The target is Protein yippee-like, from Magnoliopsida.

Target sequence: MGRLFLMHLDGNVYSCKHCDTHLGLASDIISKAFHSKHGKAYLFNKVVNVTTGVKEDRVMMTGLHTVSDIFCVGCGSIVGWKYEAAHEKSQRYKEGKFILERFKVSGPDGSHYWVTHDAHVGGSDADDL

Starting binder: GPPIRFFREYNDPGDEAYRKLKKLRRKSRRIRRLVRDFERKFDRAARAGASARELMKIMKKFKKELKRVLKEEYEKDRRRQ

Every structure and binding effect described here is computed rather than measured.

## Mutant 1: position 7

Predicted affinity for binder phenylalanine 7 to glutamine: greatly improved. Both residues pack against target Arg58 and Met60 and share a backbone hydrogen bond with target Val59. Glutamine adds a hydrogen bond to Arg58, which suggests that an amide suits this charged neighbor better than a ring does. Binder Asp12 and Asp15 also gain hydrogen bonds, and this mutant becomes the working design.

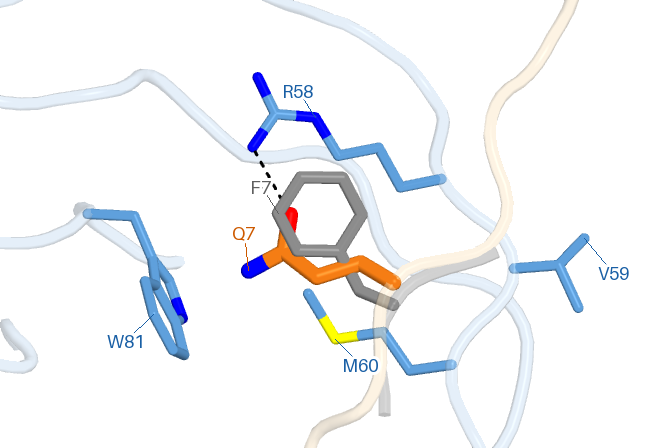
Phenylalanine 7 (gray) to glutamine (orange), with target Arg58, Val59, Met60 and Trp81 in blue. Only one of the repeated predictions is pictured each time, with dashes for its possible hydrogen bonds; only those that persist from model to model count as bonds in the text.

## Mutant 2: positions 10, 13 and 22

The mutant combining tyrosine 10 to phenylalanine, proline 13 to glutamate and lysine 22 to valine is expected to bind better. Without its hydroxyl, the ring at position 10 keeps target His35 and adds the nonpolar Met61. Binder Val22 also meets His35, while Glu13 only grazes target Ala33, where proline rested. The binder shifts, and no single mutation can take the credit. All three are carried forward.

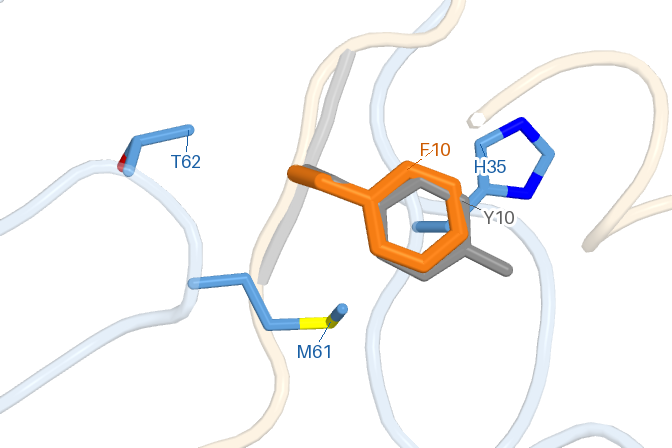
Tyrosine 10 to phenylalanine, with target His35, Met61 and Thr62.

## Mutant 3: position 10

Phenylalanine 10 to glutamate is predicted to weaken binding. Glutamate keeps the backbone hydrogen bond to target His35 but no longer packs against that residue. It also puts a charge beside target Met61, probably a poor substitute for a nonpolar ring. The working design keeps Phe10.

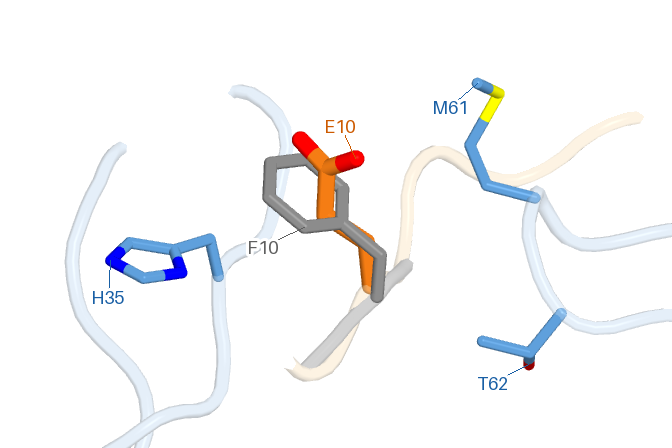
Phenylalanine 10 to glutamate, with target His35, Met61 and Thr62.

## Mutant 4: positions 11, 36 and 62

Take asparagine 11 to tryptophan, arginine 36 to glutamine and phenylalanine 62 to tyrosine together: modelled binding is much worse. Position 11 keeps target Phe34 but trades Ala33 for Tyr93. Position 36 loses a glancing contact with target Gly123, and position 62 stays against target Met61. The binder shifts, perhaps to fit the bulky tryptophan, though this mutant cannot separate the causes. None of the mutations is kept.

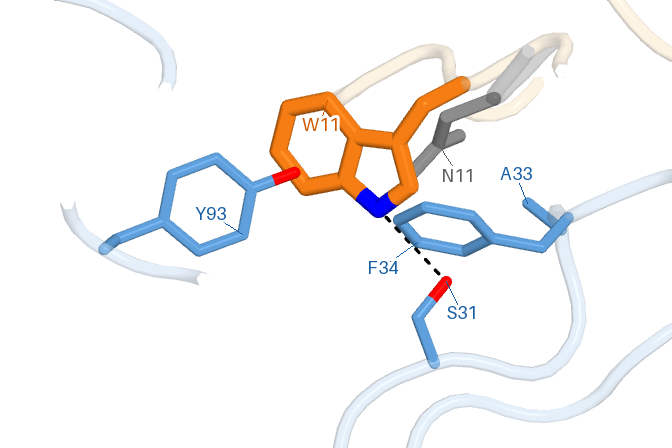
Asparagine 11 to tryptophan, with target Ala33, Phe34 and Tyr93.

## Mutant 5: position 11

Predicted affinity for asparagine 11 to proline: reduced. Asparagine lies against target Ala33 and Phe34, whereas proline touches Thr62 instead. Proline restricts the backbone, which may stop the binder's loop from following the target's. The working design keeps Asn11.

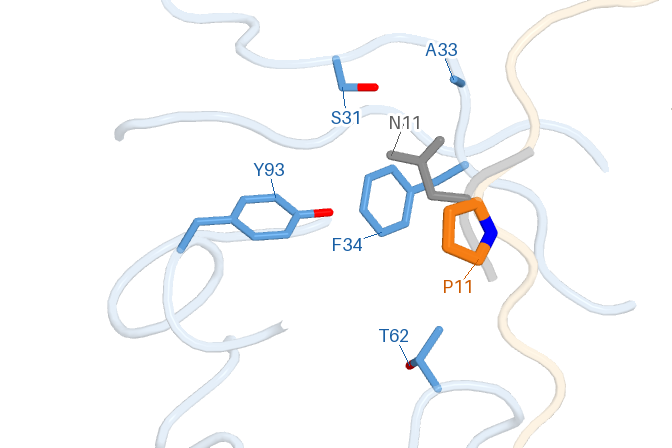
Asparagine 11 to proline, with target Ala33, Phe34 and Thr62.

## Mutant 6: position 12

The aspartate 12 to glutamate mutant is expected to bind better. Both residues hydrogen-bond to target His35 and to the backbone of Ala33. Glutamate also packs against Ala33, as does binder Glu13 once the binder shifts. The extra methylene plausibly adds reach and contact surface while preserving the charge. Glu12 joins the working design.

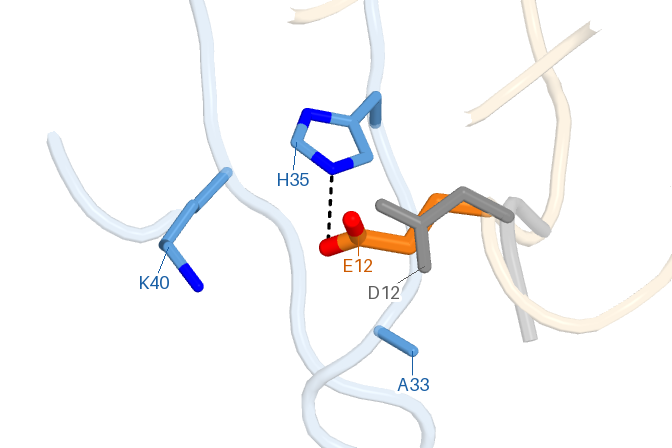
Aspartate 12 to glutamate, with target Ala33, His35 and Lys40.

## Mutant 7: position 13

Glutamate 13 to leucine is predicted to weaken binding sharply. Glutamate rests against target Ala33, which might seem to invite a nonpolar residue. Yet the mutant cannot be placed reliably on the target, so there are no new contacts to explain the loss. The working design keeps Glu13.

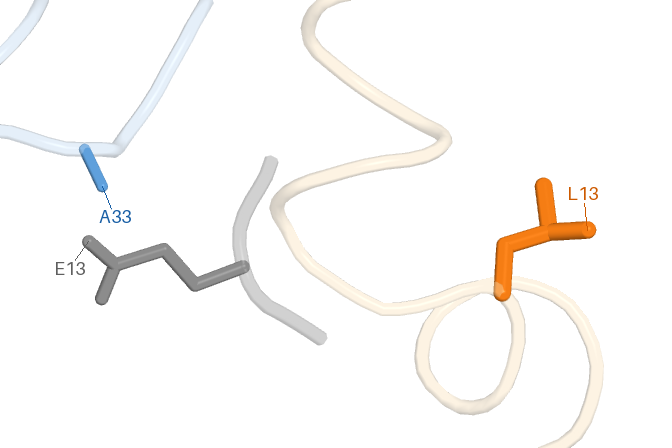
Glutamate 13 to leucine, overlaid on the earlier design's pose, with target Ala33.

## Mutant 8: position 8

Take arginine 8 to alanine: modelled binding is about the same. Alanine still touches target Lys37 but gives up arginine's hydrogen bonds to the backbone of target Asp128 and Leu129. Chain ends like this one are often mobile, so those bonds may be worth little. The working design keeps Arg8.

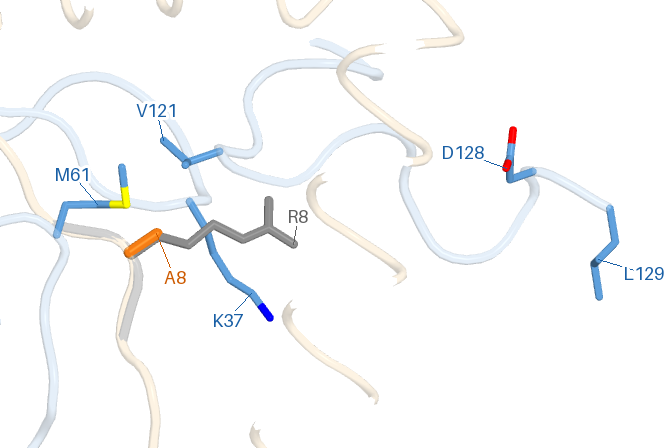
Arginine 8 to alanine, with target Lys37, Asp128 and Leu129.

## Mutant 9: positions 11, 32 and 36

Predicted affinity for asparagine 11 to methionine, arginine 32 to methionine and arginine 36 to tyrosine together: greatly reduced. In the working design, Asn11 touches target Ala33 and Phe34, Arg32 touches target Leu129, and Arg36 has no lasting partner. The mutant yields no trustworthy bound arrangement, so the cause remains open and all three mutations are dropped.

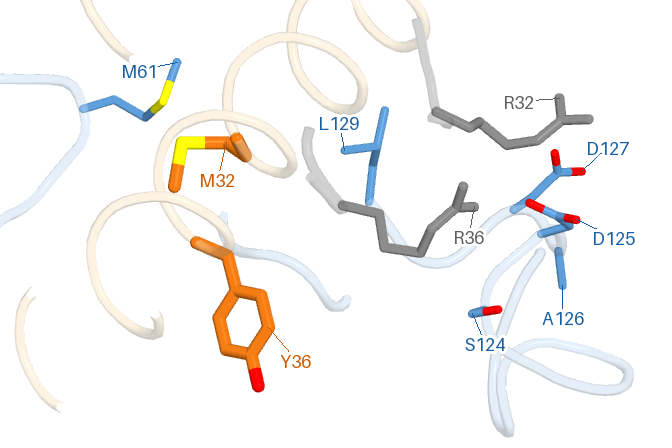
Arginine 36 to tyrosine and arginine 32 to methionine, overlaid on the earlier design's pose, with target Met61, Asp125, Asp127 and Leu129.

## Mutant 10: position 11

The mutant with only asparagine 11 to tryptophan is expected to bind much worse. Packing against target Ala33 and Phe34 gives way to faint contacts, and the binder shifts. Binder Glu9 loses its hydrogen bonds to target Met61, Thr62 and Tyr83, suggesting that one oversized side chain can dislodge its neighbors. Asn11 stays in the working design.

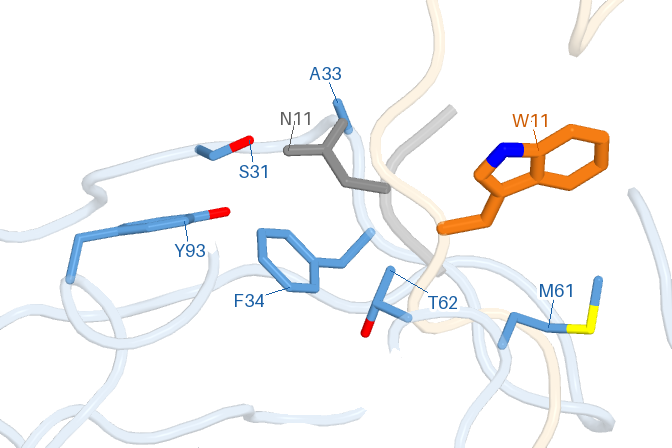
Asparagine 11 to tryptophan, with target Ala33, Phe34, Met61 and Thr62.

## Mutant 11: position 10

Phenylalanine 10 to leucine is predicted to weaken binding greatly. The backbone hydrogen bond to target His35 survives, but packing against His35 and Met61 disappears, as does binder Glu9's backbone bond to Met61. Leucine is nonpolar but apparently lacks the ring's reach and flat face. The mutation is dropped.

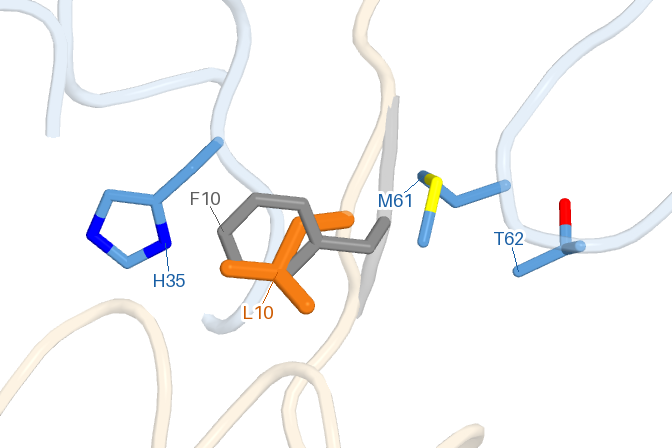
Phenylalanine 10 to leucine, with target His35, Met61 and Thr62.

## Mutant 12: position 10

Take phenylalanine 10 to valine: modelled binding is much worse. Valine still touches target His35 and Met61, so its own contacts do not explain the result. Binder Glu12 loses its hold on His35, however, hinting that the ring helps organize the surrounding loop. The working design keeps Phe10.

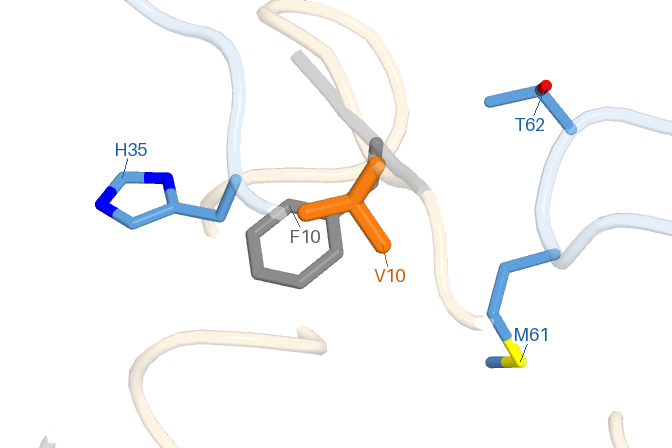
Phenylalanine 10 to valine, with target His35, Met61 and Thr62.

## Mutant 13: position 10

Predicted affinity for phenylalanine 10 to methionine: greatly reduced. The flexible side chain reaches target Met61 but no longer packs against His35. The binder shifts, and its Glu12 again loses the hydrogen bond to His35. Shape seems to matter here more than nonpolar character alone, and the mutation is dropped.

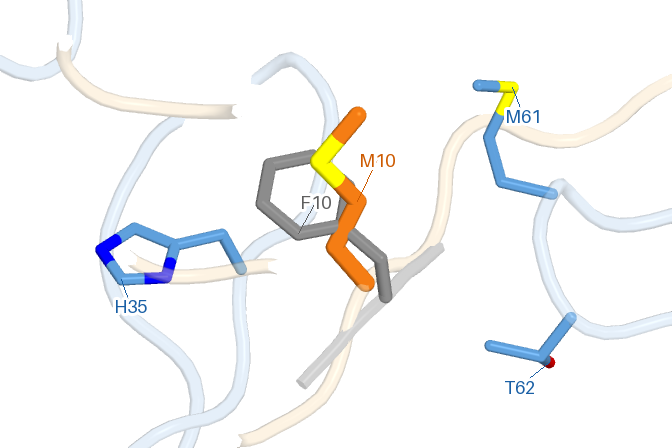
Phenylalanine 10 to methionine, with target His35, Met61 and Thr62.

## Mutant 14: position 6

The phenylalanine 6 to isoleucine mutant is expected to bind much worse. Phenylalanine spans target Val59, Met60 and Met61, while isoleucine only brushes Val59. The smaller, branched side chain probably leaves this nonpolar stretch poorly covered. The working design keeps Phe6.

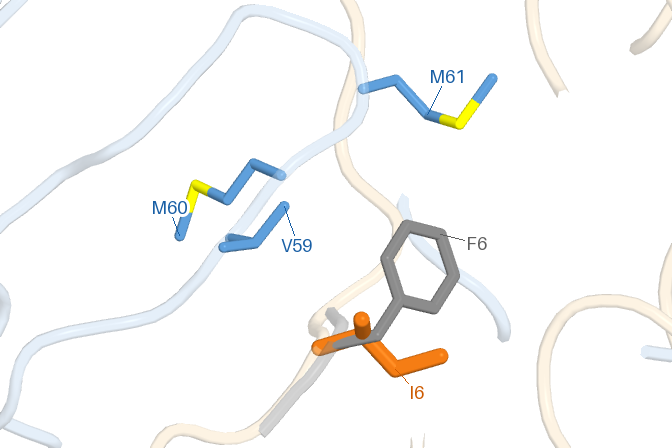
Phenylalanine 6 to isoleucine, with target Val59, Met60 and Met61.

## Mutant 15: position 42

Phenylalanine 42 to aspartate is predicted to weaken binding severely. From the binder's second helix, phenylalanine reaches target Val59, whereas aspartate makes no lasting contact. Binder Phe62 also leaves target Met61, so the small, charged residue may disturb the packing of the helices too. The mutation is dropped.

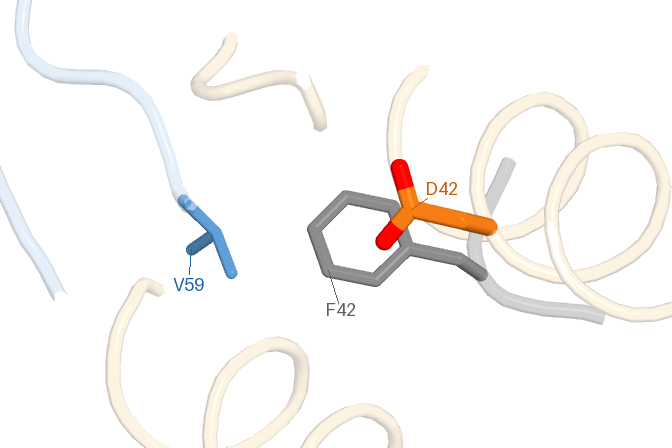
Phenylalanine 42 to aspartate, with target Val59.

## Mutant 16: position 5

Take arginine 5 to glutamine: modelled binding is essentially unchanged. Arginine forms a salt bridge with target Glu56 but also sits near the positive target Arg58. Glutamine removes both the attraction and the repulsion, which may cancel, and keeps the backbone bond to target Val59. The working design retains Arg5.

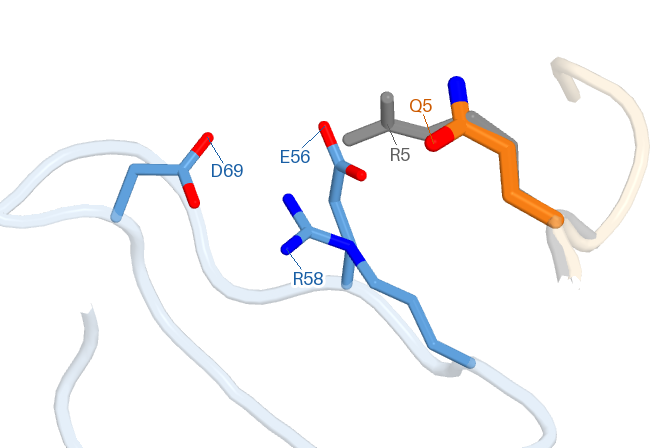
Arginine 5 to glutamine, with target Glu56, Arg58 and Asp69.

## Mutant 17: position 59

Predicted affinity for methionine 59 to phenylalanine, in the binder's third helix: about the same. Methionine touches target Val59, and the ring adds Met60, Met61 and Gly63. Meanwhile binder Tyr18 loses target Met61 and binder Met56 loses target Gly63, so the ring may simply take over its neighbors' work. The methionine stays.

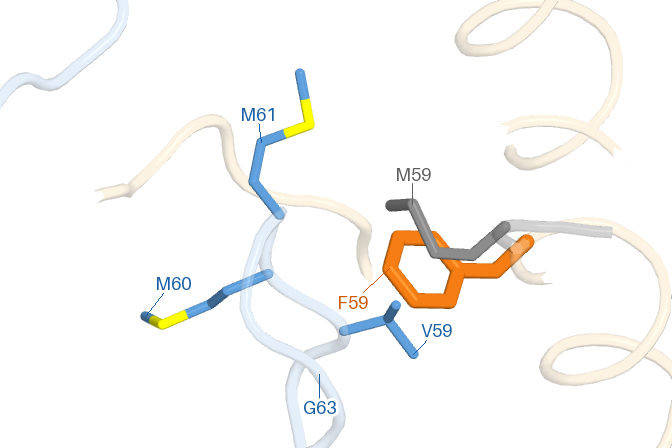
Methionine 59 to phenylalanine, with target Val59, Met60, Met61 and Gly63.

## Mutant 18: position 25

The arginine 25 to glutamate mutant is expected to bind better. Arginine, in the binder's first helix, touches target Leu129, while glutamate has no lasting partner. Binder Arg8 gains target Ser36 and binder Lys63 gains target Met61, but binder Glu9 loses its backbone bond to Met61. These contacts offer no clear explanation, though reducing the binder's considerable positive charge may help. Glu25 is kept.

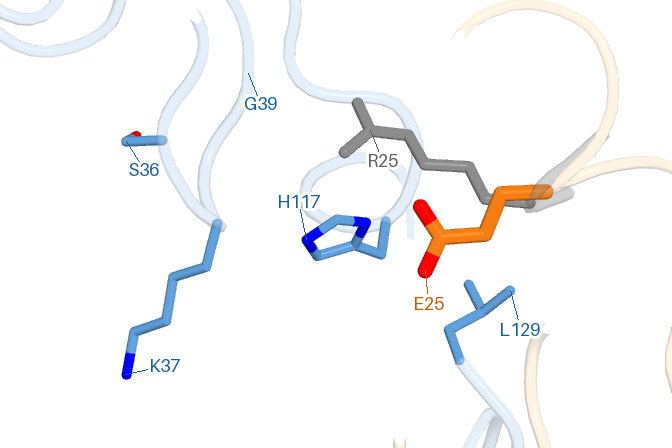
Arginine 25 to glutamate, with target Ser36, Lys37 and Leu129.

## The final design

The best design of the series is predicted to bind far better than the start. It carries phenylalanine 7 to glutamine, tyrosine 10 to phenylalanine, aspartate 12 to glutamate, proline 13 to glutamate, lysine 22 to valine and arginine 25 to glutamate.

Final binder: GPPIRFQREFNEEGDEAYRKLVKLERKSRRIRRLVRDFERKFDRAARAGASARELMKIMKKFKKELKRVLKEEYEKDRRRQ

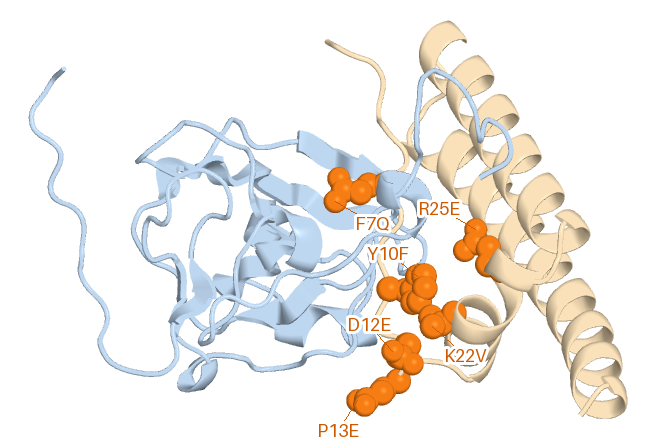
The final complex, with the target pale blue, the binder pale orange and side chains that differ from the start as orange spheres.

## What this target wants

The predictions favor a binder whose loop, from positions 5 to 12, makes backbone hydrogen bonds with target Val59 at one end and Ala33 and His35 at the other. They favor phenylalanine at position 6 to cover target Val59 through Met61, and at position 10 to bridge target His35 and Met61. Polar side chains complete the loop: Gln7 bonds to target Arg58 and Glu12 to target His35. Binder Glu9, never varied here, reaches target Thr62, Tyr83 and Lys94. From the binder's helices, Phe42, Met56 and Met59 supply nonpolar packing around target Val59.

The predictions disfavor every nonaromatic residue tried at position 10, isoleucine at 6, tryptophan or proline in place of Asn11, leucine at 13 and aspartate at 42. They tolerate glutamine at 5, alanine at 8 and phenylalanine at 59. At position 25 they prefer glutamate to arginine, even without a lasting contact with the target.